# Side-chain replacements in a nanobody against a GIY-YIG nuclease

The binder covered a surface made of the target's extended N-terminal segment, one face of a helix, and the loop and strand following that helix. The target was a GIY-YIG nuclease family protein from an unclassified Sphingobium, and the binder was a nanobody. All structures and binding outcomes here came from computational prediction, not from measurement.

Target sequence: MTDIPIAPDGEPVVYFIGWCGQDVKIGFTRHLAARLTELIKRTGCPQKLLASTPGSFASERSYHARFADDRKHGEWFNWSAGIEAEIARLNGEAAHG

Starting nanobody: QVQLVESGGGSVQAGGSLRLSCAASGYTDGIIAIAWFRQAPGKGDERVAVIVISDGYTNYADSVKGRFTISQDNAKNTVYLQMNSLKPEDTALYYCASTQITPGRRYRLNWGQGTQVTVSS

Predicted starting complex, target first:
Amino acid sequence: MTDIPIAPDGEPVVYFIGWCGQDVKIGFTRHLAARLTELIKRTGCPQKLLASTPGSFASERSYHARFADDRKHGEWFNWSAGIEAEIARLNGEAAHG
Amino acid sequence: QVQLVESGGGSVQAGGSLRLSCAASGYTDGIIAIAWFRQAPGKGDERVAVIVISDGYTNYADSVKGRFTISQDNAKNTVYLQMNSLKPEDTALYYCASTQITPGRRYRLNWGQGTQVTVSS
């Protein structure tokens, strides 16, 4: 079981998802629940929410630039040590804040 | 918390059929999707089929298209996998997984224990 808190509908977030040994998607939405449903349909696979953080479209673009060397296509990235470390930071450092 | 219990597995000869059930119980409000996975000996997990509960959208792995059908009975909180024209390579532990947004605004992914399907030549 995995269990990640999500922001209320309307709150802007940057999200990280992946499942089934697939790549990592880094995206932006104000409607995370609806976006997760849409992504299940588009990929054909239930998606694992890896991290979600308050952010903007600019925040998303910053992540895409930061991890450009890991890009596979579009908003999907190969799993890398850099992405893994950022996911861990987002899930852990909020508690140390 | 959601509990997922698979049933309907067994042994069958090639060309036969089986129907698997994935019964969801406990706190089932907010389930988005249920998917069937399988794990064959010496292989990683394969997503077999998925259904989105709200509108019945389905998607299948290429290896099972035309032979397997996923469906739901929302009154029973149960998802089915009808498996026809079974082949020995379909032999695997079949388990279901659910995705859910809880009333407490948490995104959860749960797995069942699985049910064995064995297809002999």
């Amino acid at each position: 079981m995995t269990d990640i808190p999500i922001a209320p509908d309307g709150e802007p977030v940057v999200y990280f998802i992946g499942w089934c040994g697939q790549d990592v998607k880094i995206g932006f939405t104000r409607h995370l629940a609806a976006r997760l449903t849409e992504l299940i349909k588009r990929t054909g696979c239930p998606q694992k929410l890896l991290a979600s953080t308050p952010g903007s479209f600019a925040s998303e673009r910053s992540y895409h630039a930061r991890f450009a060397d890991d890009r596979k296509h579009g908003e999907w990235f190969n799993w890398s040590a850099g992405i893994e470390a950022e996911i861990a930071r987002l899930n852990g450092e909020a508690a140390h804040g | 918390q959601v509990q997922l219990v698979e049933s309907g597995g067994g042994s069958v000869q090639a060309g036969g059929s089986l129907r698997l059930s994935c019964a969801a119980s406990g706190y089932t409000d907010g389930i988005i999707a249920i998917a069937w996975f399988r794990q064959a000996p010496g292989k990683g997990d394969e997503r077999v089929a998925v259904i989105v509960i709200s509108d019945g959208y389905t998607n299948y792995a290429d290896s099972v298209k035309g032979r397997f059908t996923i469906s739901q009975d929302n009154a029973k909180n149960t998802v089915y996998l009808q498996m026809n024209s079974l082949k020995p390579e379909d032999t695997a532990l079949y388990y279901c997984a659910s995705t859910q947004i809880t009333p407490g605004r948490r995104y959860r992914l749960n797995w069942g224990q699985g049910t064995q399907v064995t297809v002999s030549s």

Residues are numbered sequentially along each chain, without an antibody numbering scheme. Replacements were always in the nanobody, and the target's residues are marked as such. Each trial was built on, and compared with, the best design so far, called the working design.

Trial 1. Phenylalanine in place of Val50, methionine in place of Tyr57 and proline in place of Arg105 left the ranking about level. In CDR2, Phe50 added contact with target Thr43, while Met57 gave up tyrosine's hold on target Lys41, and the Asp55 salt bridge to that lysine also disappeared. In CDR3, Pro105 kept the backbone hydrogen bond with target Ile6. The starting nanobody remained the working design.

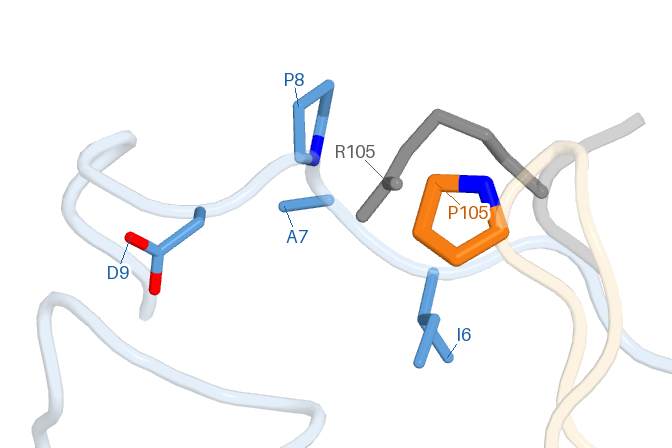
Proline in place of Arg105 near target Ile6 and Pro8, with the old side chain gray, the new one orange and target residues blue. The close-ups each come from a single predicted structure, whose polar contacts are dashed; some don't hold up in repeat predictions, and the text doesn't count them.

Trial 2. With phenylalanine in place of Tyr107, the design ranked higher. Removing the hydroxyl cost this CDR3 residue a hydrogen bond to the backbone of target Gln47. The ring still lay against target Leu36 and Leu49, however, and now also met target Thr2 and Lys48. This partly hydrophobic site probably favored close ring packing over the polar bond. Phe107 was carried forward.

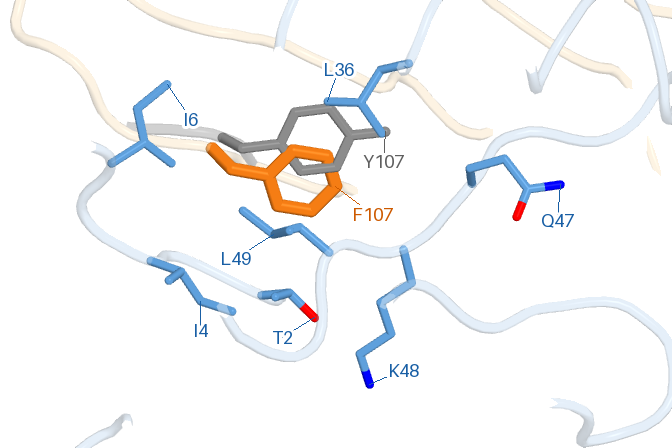
Phenylalanine in place of Tyr107, among target Leu36, Gln47, Lys48 and Leu49.

Trial 3. Glutamine in place of Tyr57, leucine in place of Phe107 and glutamate in place of Arg108 came out far behind in the prediction. Gln57 made no lasting contact, and Leu107 lost the backbone hydrogen bond with target Ile4. Glu108 forfeited the salt bridge to target Asp3, whose negative charge would be expected to repel it. Any of these losses could have contributed.

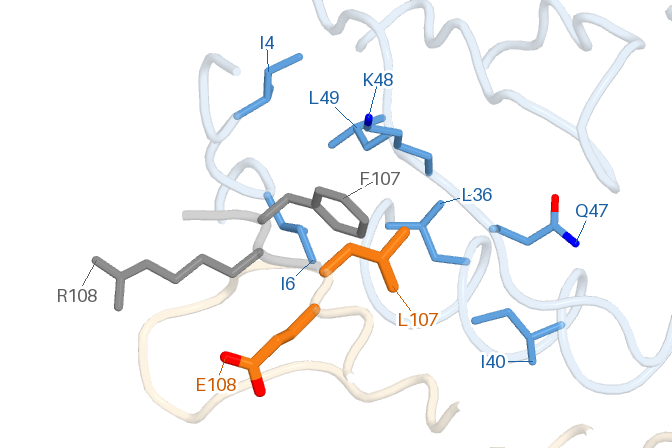
Leucine in place of Phe107 and glutamate in place of Arg108, with target Ile4, Leu36 and Leu49.

Trial 4. Tryptophan in place of Tyr57, lysine in place of Arg108 and tyrosine in place of Leu109 came out ahead. Trp57 rested against target Lys41 without tyrosine's hydrogen bond, and Lys108 preserved the salt bridge to target Asp3. Tyr109 kept the backbone bond with target Thr2 but left target Trp19. The contacts did not clearly explain the gain, and all three replacements entered the working design.

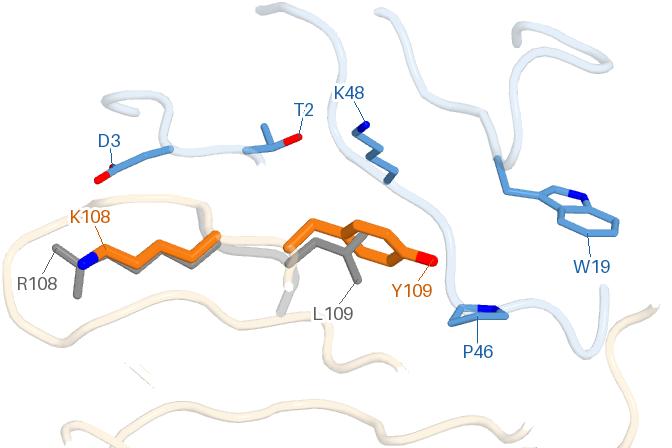
Tyrosine in place of Leu109 and lysine in place of Arg108, near target Thr2, Asp3, Trp19 and Lys48.

Trial 5. The design ranked higher with isoleucine in place of Thr99, phenylalanine in place of Arg105 and leucine in place of Tyr109. Ile99 traded a hydrogen bond to the backbone of target Gln47 for packing against target Pro46. Phe105 lay against target Ile6 as well as Pro8, and the restored Leu109 again met target Trp19. Better matching of nonpolar surfaces may have helped, though no replacement was tested alone. All three were kept.

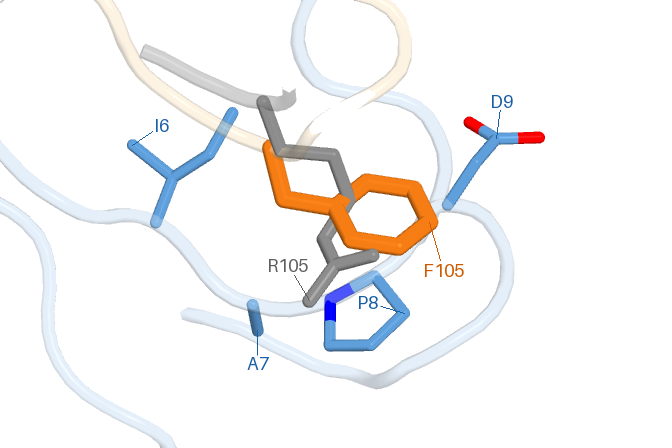
Phenylalanine in place of Arg105, beside target Ile6 and Pro8.

Trial 6. Tyrosine in place of Phe105, leucine in place of Phe107 and asparagine in place of Leu109 ranked far lower. Tyr105 reproduced phenylalanine's contacts, but the smaller Leu107 retained its packing only on target Leu49. Asn109 lost both target Trp19 and the backbone bond with target Thr2, so positions 107 and 109 seemed the likelier causes.

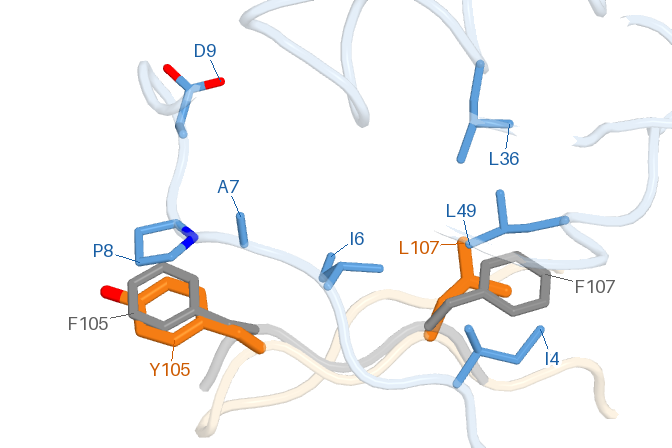
Leucine in place of Phe107 and tyrosine in place of Phe105, with target Ile6, Pro8, Leu36 and Leu49.

Trial 7. Proline in place of Leu109 put the design far behind. The backbone bond with target Thr2 and the packing on target Trp19 vanished, the nanobody shifted, and Phe105 lost its backbone bond with target Ile6. Proline lacks an amide hydrogen and restricts the backbone, which probably disrupted the pairing of CDR3 with the target's N-terminal segment.

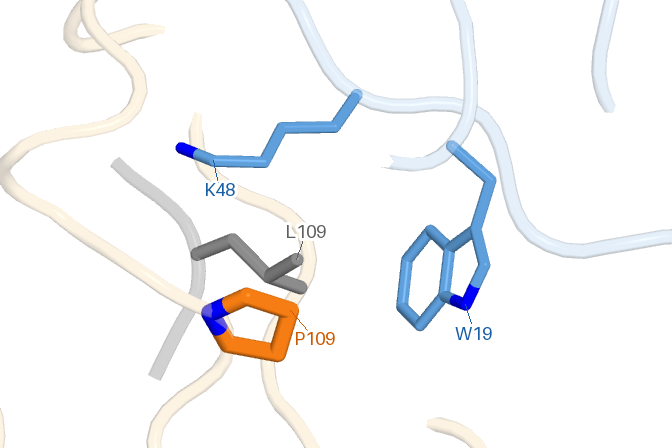
Proline in place of Leu109 near target Trp19 and Lys48, with the old binder laid onto the new pose.

Trial 8. Glycine in place of Ala35 made no real difference to the ranking. The alanine's methyl group had touched target Pro46. Glycine could not, but Val50 picked up contact with that proline, perhaps compensating. The working design kept Ala35.

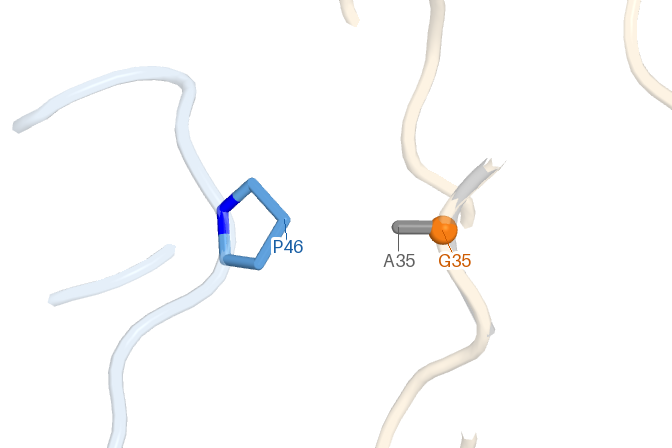
Glycine in place of Ala35, next to target Pro46.

Trial 9. With leucine in place of Ile32, the design came out about even. This CDR1 residue still sat against Ala33 and Leu36 of the target helix, although it no longer reached target Thr37. Either branched hydrocarbon apparently suited the site, and Ile32 stayed.

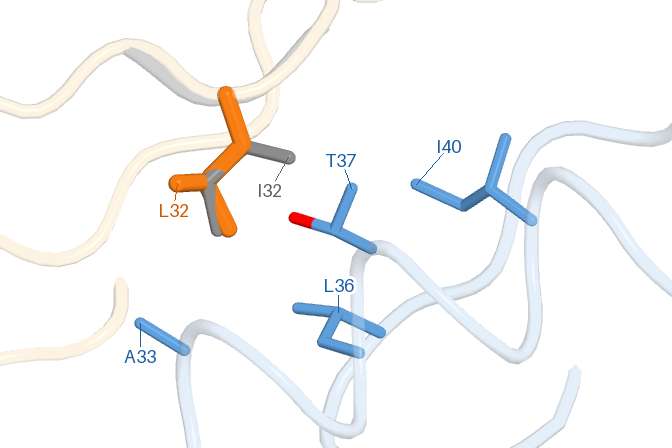
Leucine in place of Ile32, facing target Ala33, Leu36 and Thr37.

Trial 10. Glycine in place of Ala35, methionine in place of Phe107 and glycine in place of Leu109 ranked much lower. Met107 reached target Ile6 but lost packing on target Thr2, Ile4 and Lys48. Gly109 only grazed target Met1, giving up the backbone bond with target Thr2 and the contact with target Trp19. Since Gly35 alone had been neutral, the CDR3 replacements were probably responsible.

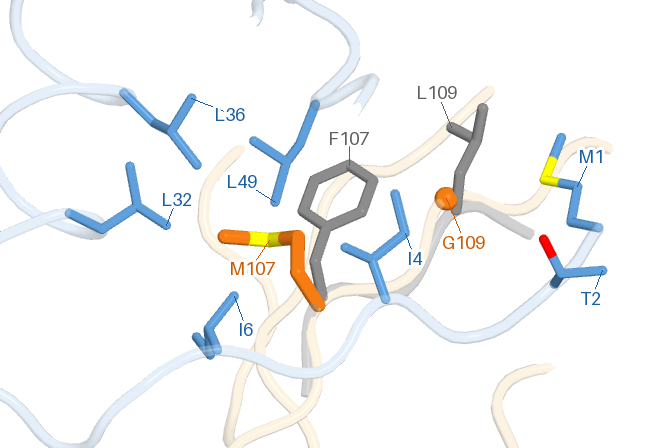
Methionine in place of Phe107 and glycine in place of Leu109, with target Thr2, Ile4, Leu36 and Leu49.

Trial 11. Phenylalanine in place of Ala33, leucine in place of Phe105 and valine in place of Leu109 fell well behind in the prediction. Where alanine had only brushed target Ile40, Phe33 also met target Trp19, Pro46 and Gln47, but Ile99 lost target Pro46, possibly through crowding. Leu105 kept the earlier contacts, while Val109 held its backbone bond but left target Trp19. Added contact at one position did not ensure a better design.

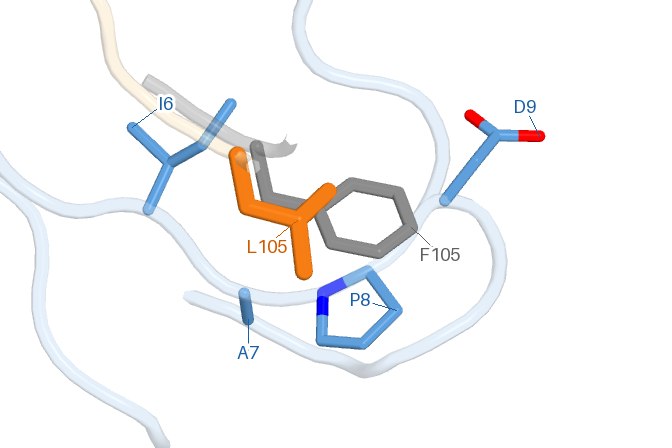
Leucine in place of Phe105, beside target Ile6 and Pro8.

Trial 12. Isoleucine in place of Asp55 ranked far lower. The aspartate had formed a salt bridge with target Lys41, and the variant could not be placed reliably on the target. A hydrophobic side chain may have been poorly suited to this charged spot. The lost bridge was probably not the whole explanation, since it had also disappeared in trial 1 with no overall penalty.

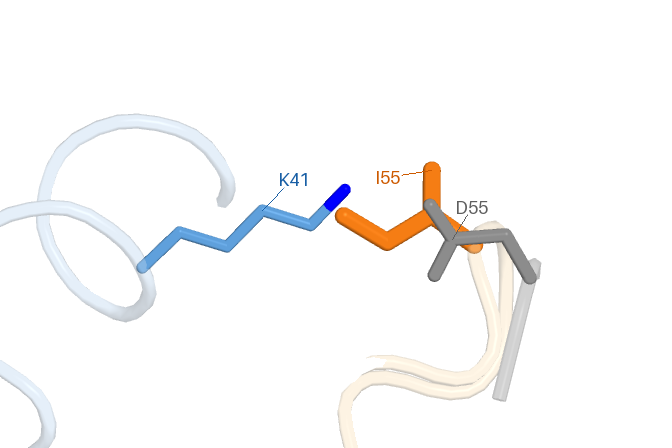
Isoleucine in place of Asp55 near target Lys41, with the variant laid onto the earlier design's pose.

Trial 13. Asparagine in place of Ile99, leucine in place of Phe105 and tyrosine in place of Leu109 came out behind. Asn99 still touched target Pro46 and added a hydrogen bond to the backbone of target Gln47. Leu105 no longer packed against target Ile6, and Tyr109 exchanged target Trp19 for Lys48. The new polar bond apparently did not offset the lost nonpolar contact.

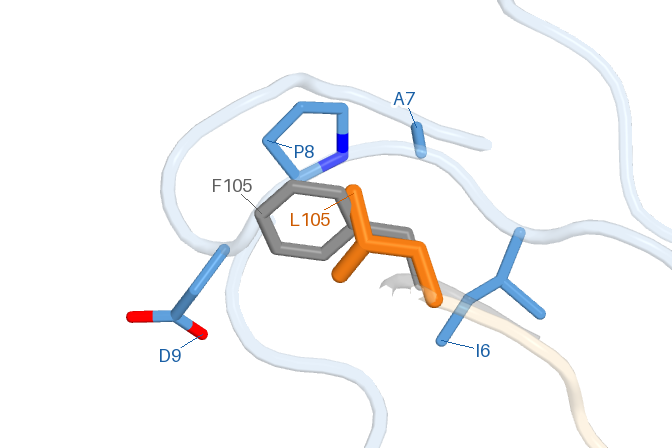
Leucine in place of Phe105, shown with target Ile6 and Pro8.

Trial 14. The design ranked far lower with phenylalanine in place of Ile101, histidine in place of Phe107 and histidine in place of Lys108. Phe101 extended to target Leu36 and Leu49, while the more polar His107 lost target Leu36 and the backbone bond with target Ile4. His108 offered target Asp3 a hydrogen bond instead of a salt bridge. Leu109 also lost its backbone bond, suggesting that the pairing along CDR3 had loosened.

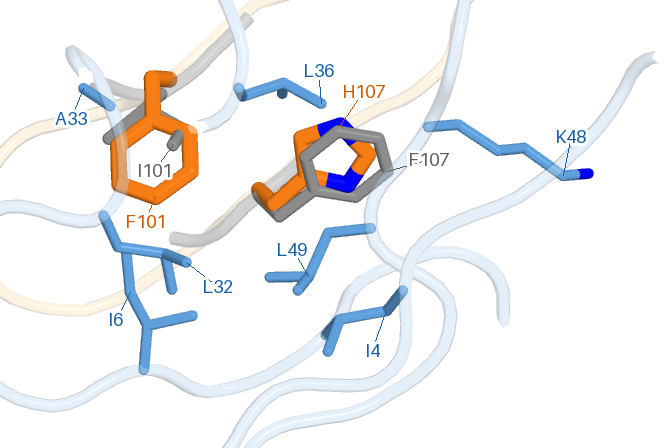
Histidine in place of Phe107 and phenylalanine in place of Ile101, among target Ile4, Leu32, Leu36 and Leu49.

Trial 15. Lysine in place of Arg106, tyrosine in place of Phe107 and valine in place of Lys108 ranked lower. Lys106 only skimmed the target, and Val108 touched target Asp3 without a charge, so neither salt bridge to that aspartate survived. Tyr107 hydrogen-bonded to the backbone of target Gln47 and Leu49 but gave up packing on target Thr2 and Ile4. Both the lost charge pairing and the returning hydroxyl may have counted against it.

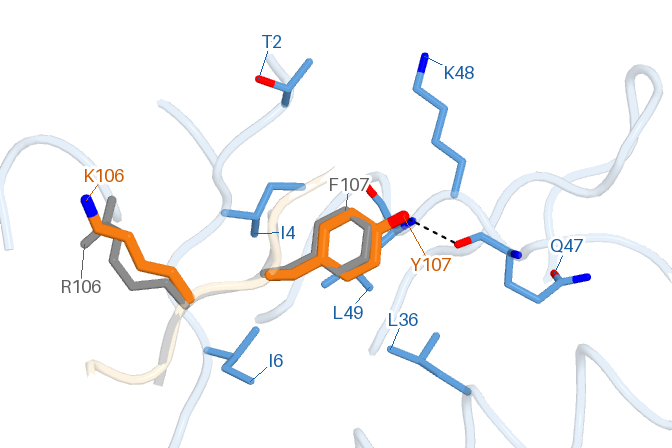
Tyrosine in place of Phe107 and lysine in place of Arg106, with target Ile4, Leu36, Gln47 and Leu49.

Trial 16. Arginine in place of Val52, glycine in place of Arg106 and isoleucine in place of Phe107 came out far behind. No dependable binding pose emerged, so the new contacts were unknown. Val52 had lain against target Lys41, where arginine could bring charge repulsion. The other replacements removed a salt-bridge partner of target Asp3 and the ring that had packed against target Leu36 and Leu49.

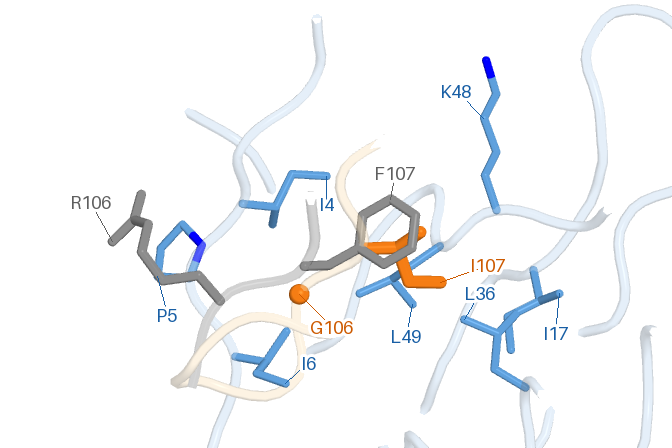
Isoleucine in place of Phe107 and glycine in place of Arg106 near target Pro5, Leu36 and Leu49, with the variant laid onto the earlier design's pose.

The best design was the one from trial 5, which ranked far higher than the start and had a confidently predicted interface. It differed from the start by Trp57, Ile99, Phe105, Phe107 and Lys108.

Final nanobody: QVQLVESGGGSVQAGGSLRLSCAASGYTDGIIAIAWFRQAPGKGDERVAVIVISDGWTNYADSVKGRFTISQDNAKNTVYLQMNSLKPEDTALYYCASIQITPGFRFKLNWGQGTQVTVSS

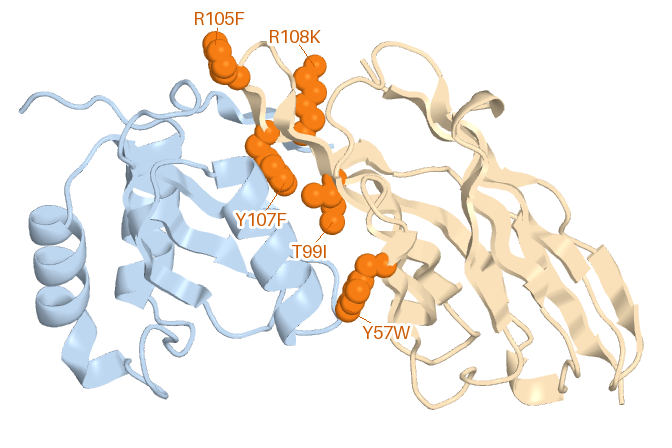
The final complex, with the target pale blue, the binder pale orange and side chains that differ from the start as orange spheres.

The predictions favored a CDR3 that ran along the target's N-terminal segment, with nanobody positions 105, 107 and 109 forming backbone hydrogen bonds to target Ile6, Ile4 and Thr2. Phenylalanine at 107, against target Leu36 and Leu49, was the only replacement to improve the ranking alone. Beside it, Arg106 and a positive charge at 108 complemented target Asp3.

The top-ranked design also set nonpolar side chains against nonpolar patches: Phe105 on target Ile6 and Pro8, Ile99 on target Pro46, Leu109 on target Trp19, and Ile32 and Ile101 on the helix. Asp55 paired with target Lys41, which Val52 and Trp57 flanked. Support for most of these choices came from combined replacements or from contacts alone.

The predictions argued most directly against proline at 109 and isoleucine at 55. Designs with an aliphatic residue or histidine at 107, or without a firm positive charge at 108, also ranked lower, though always with other replacements present.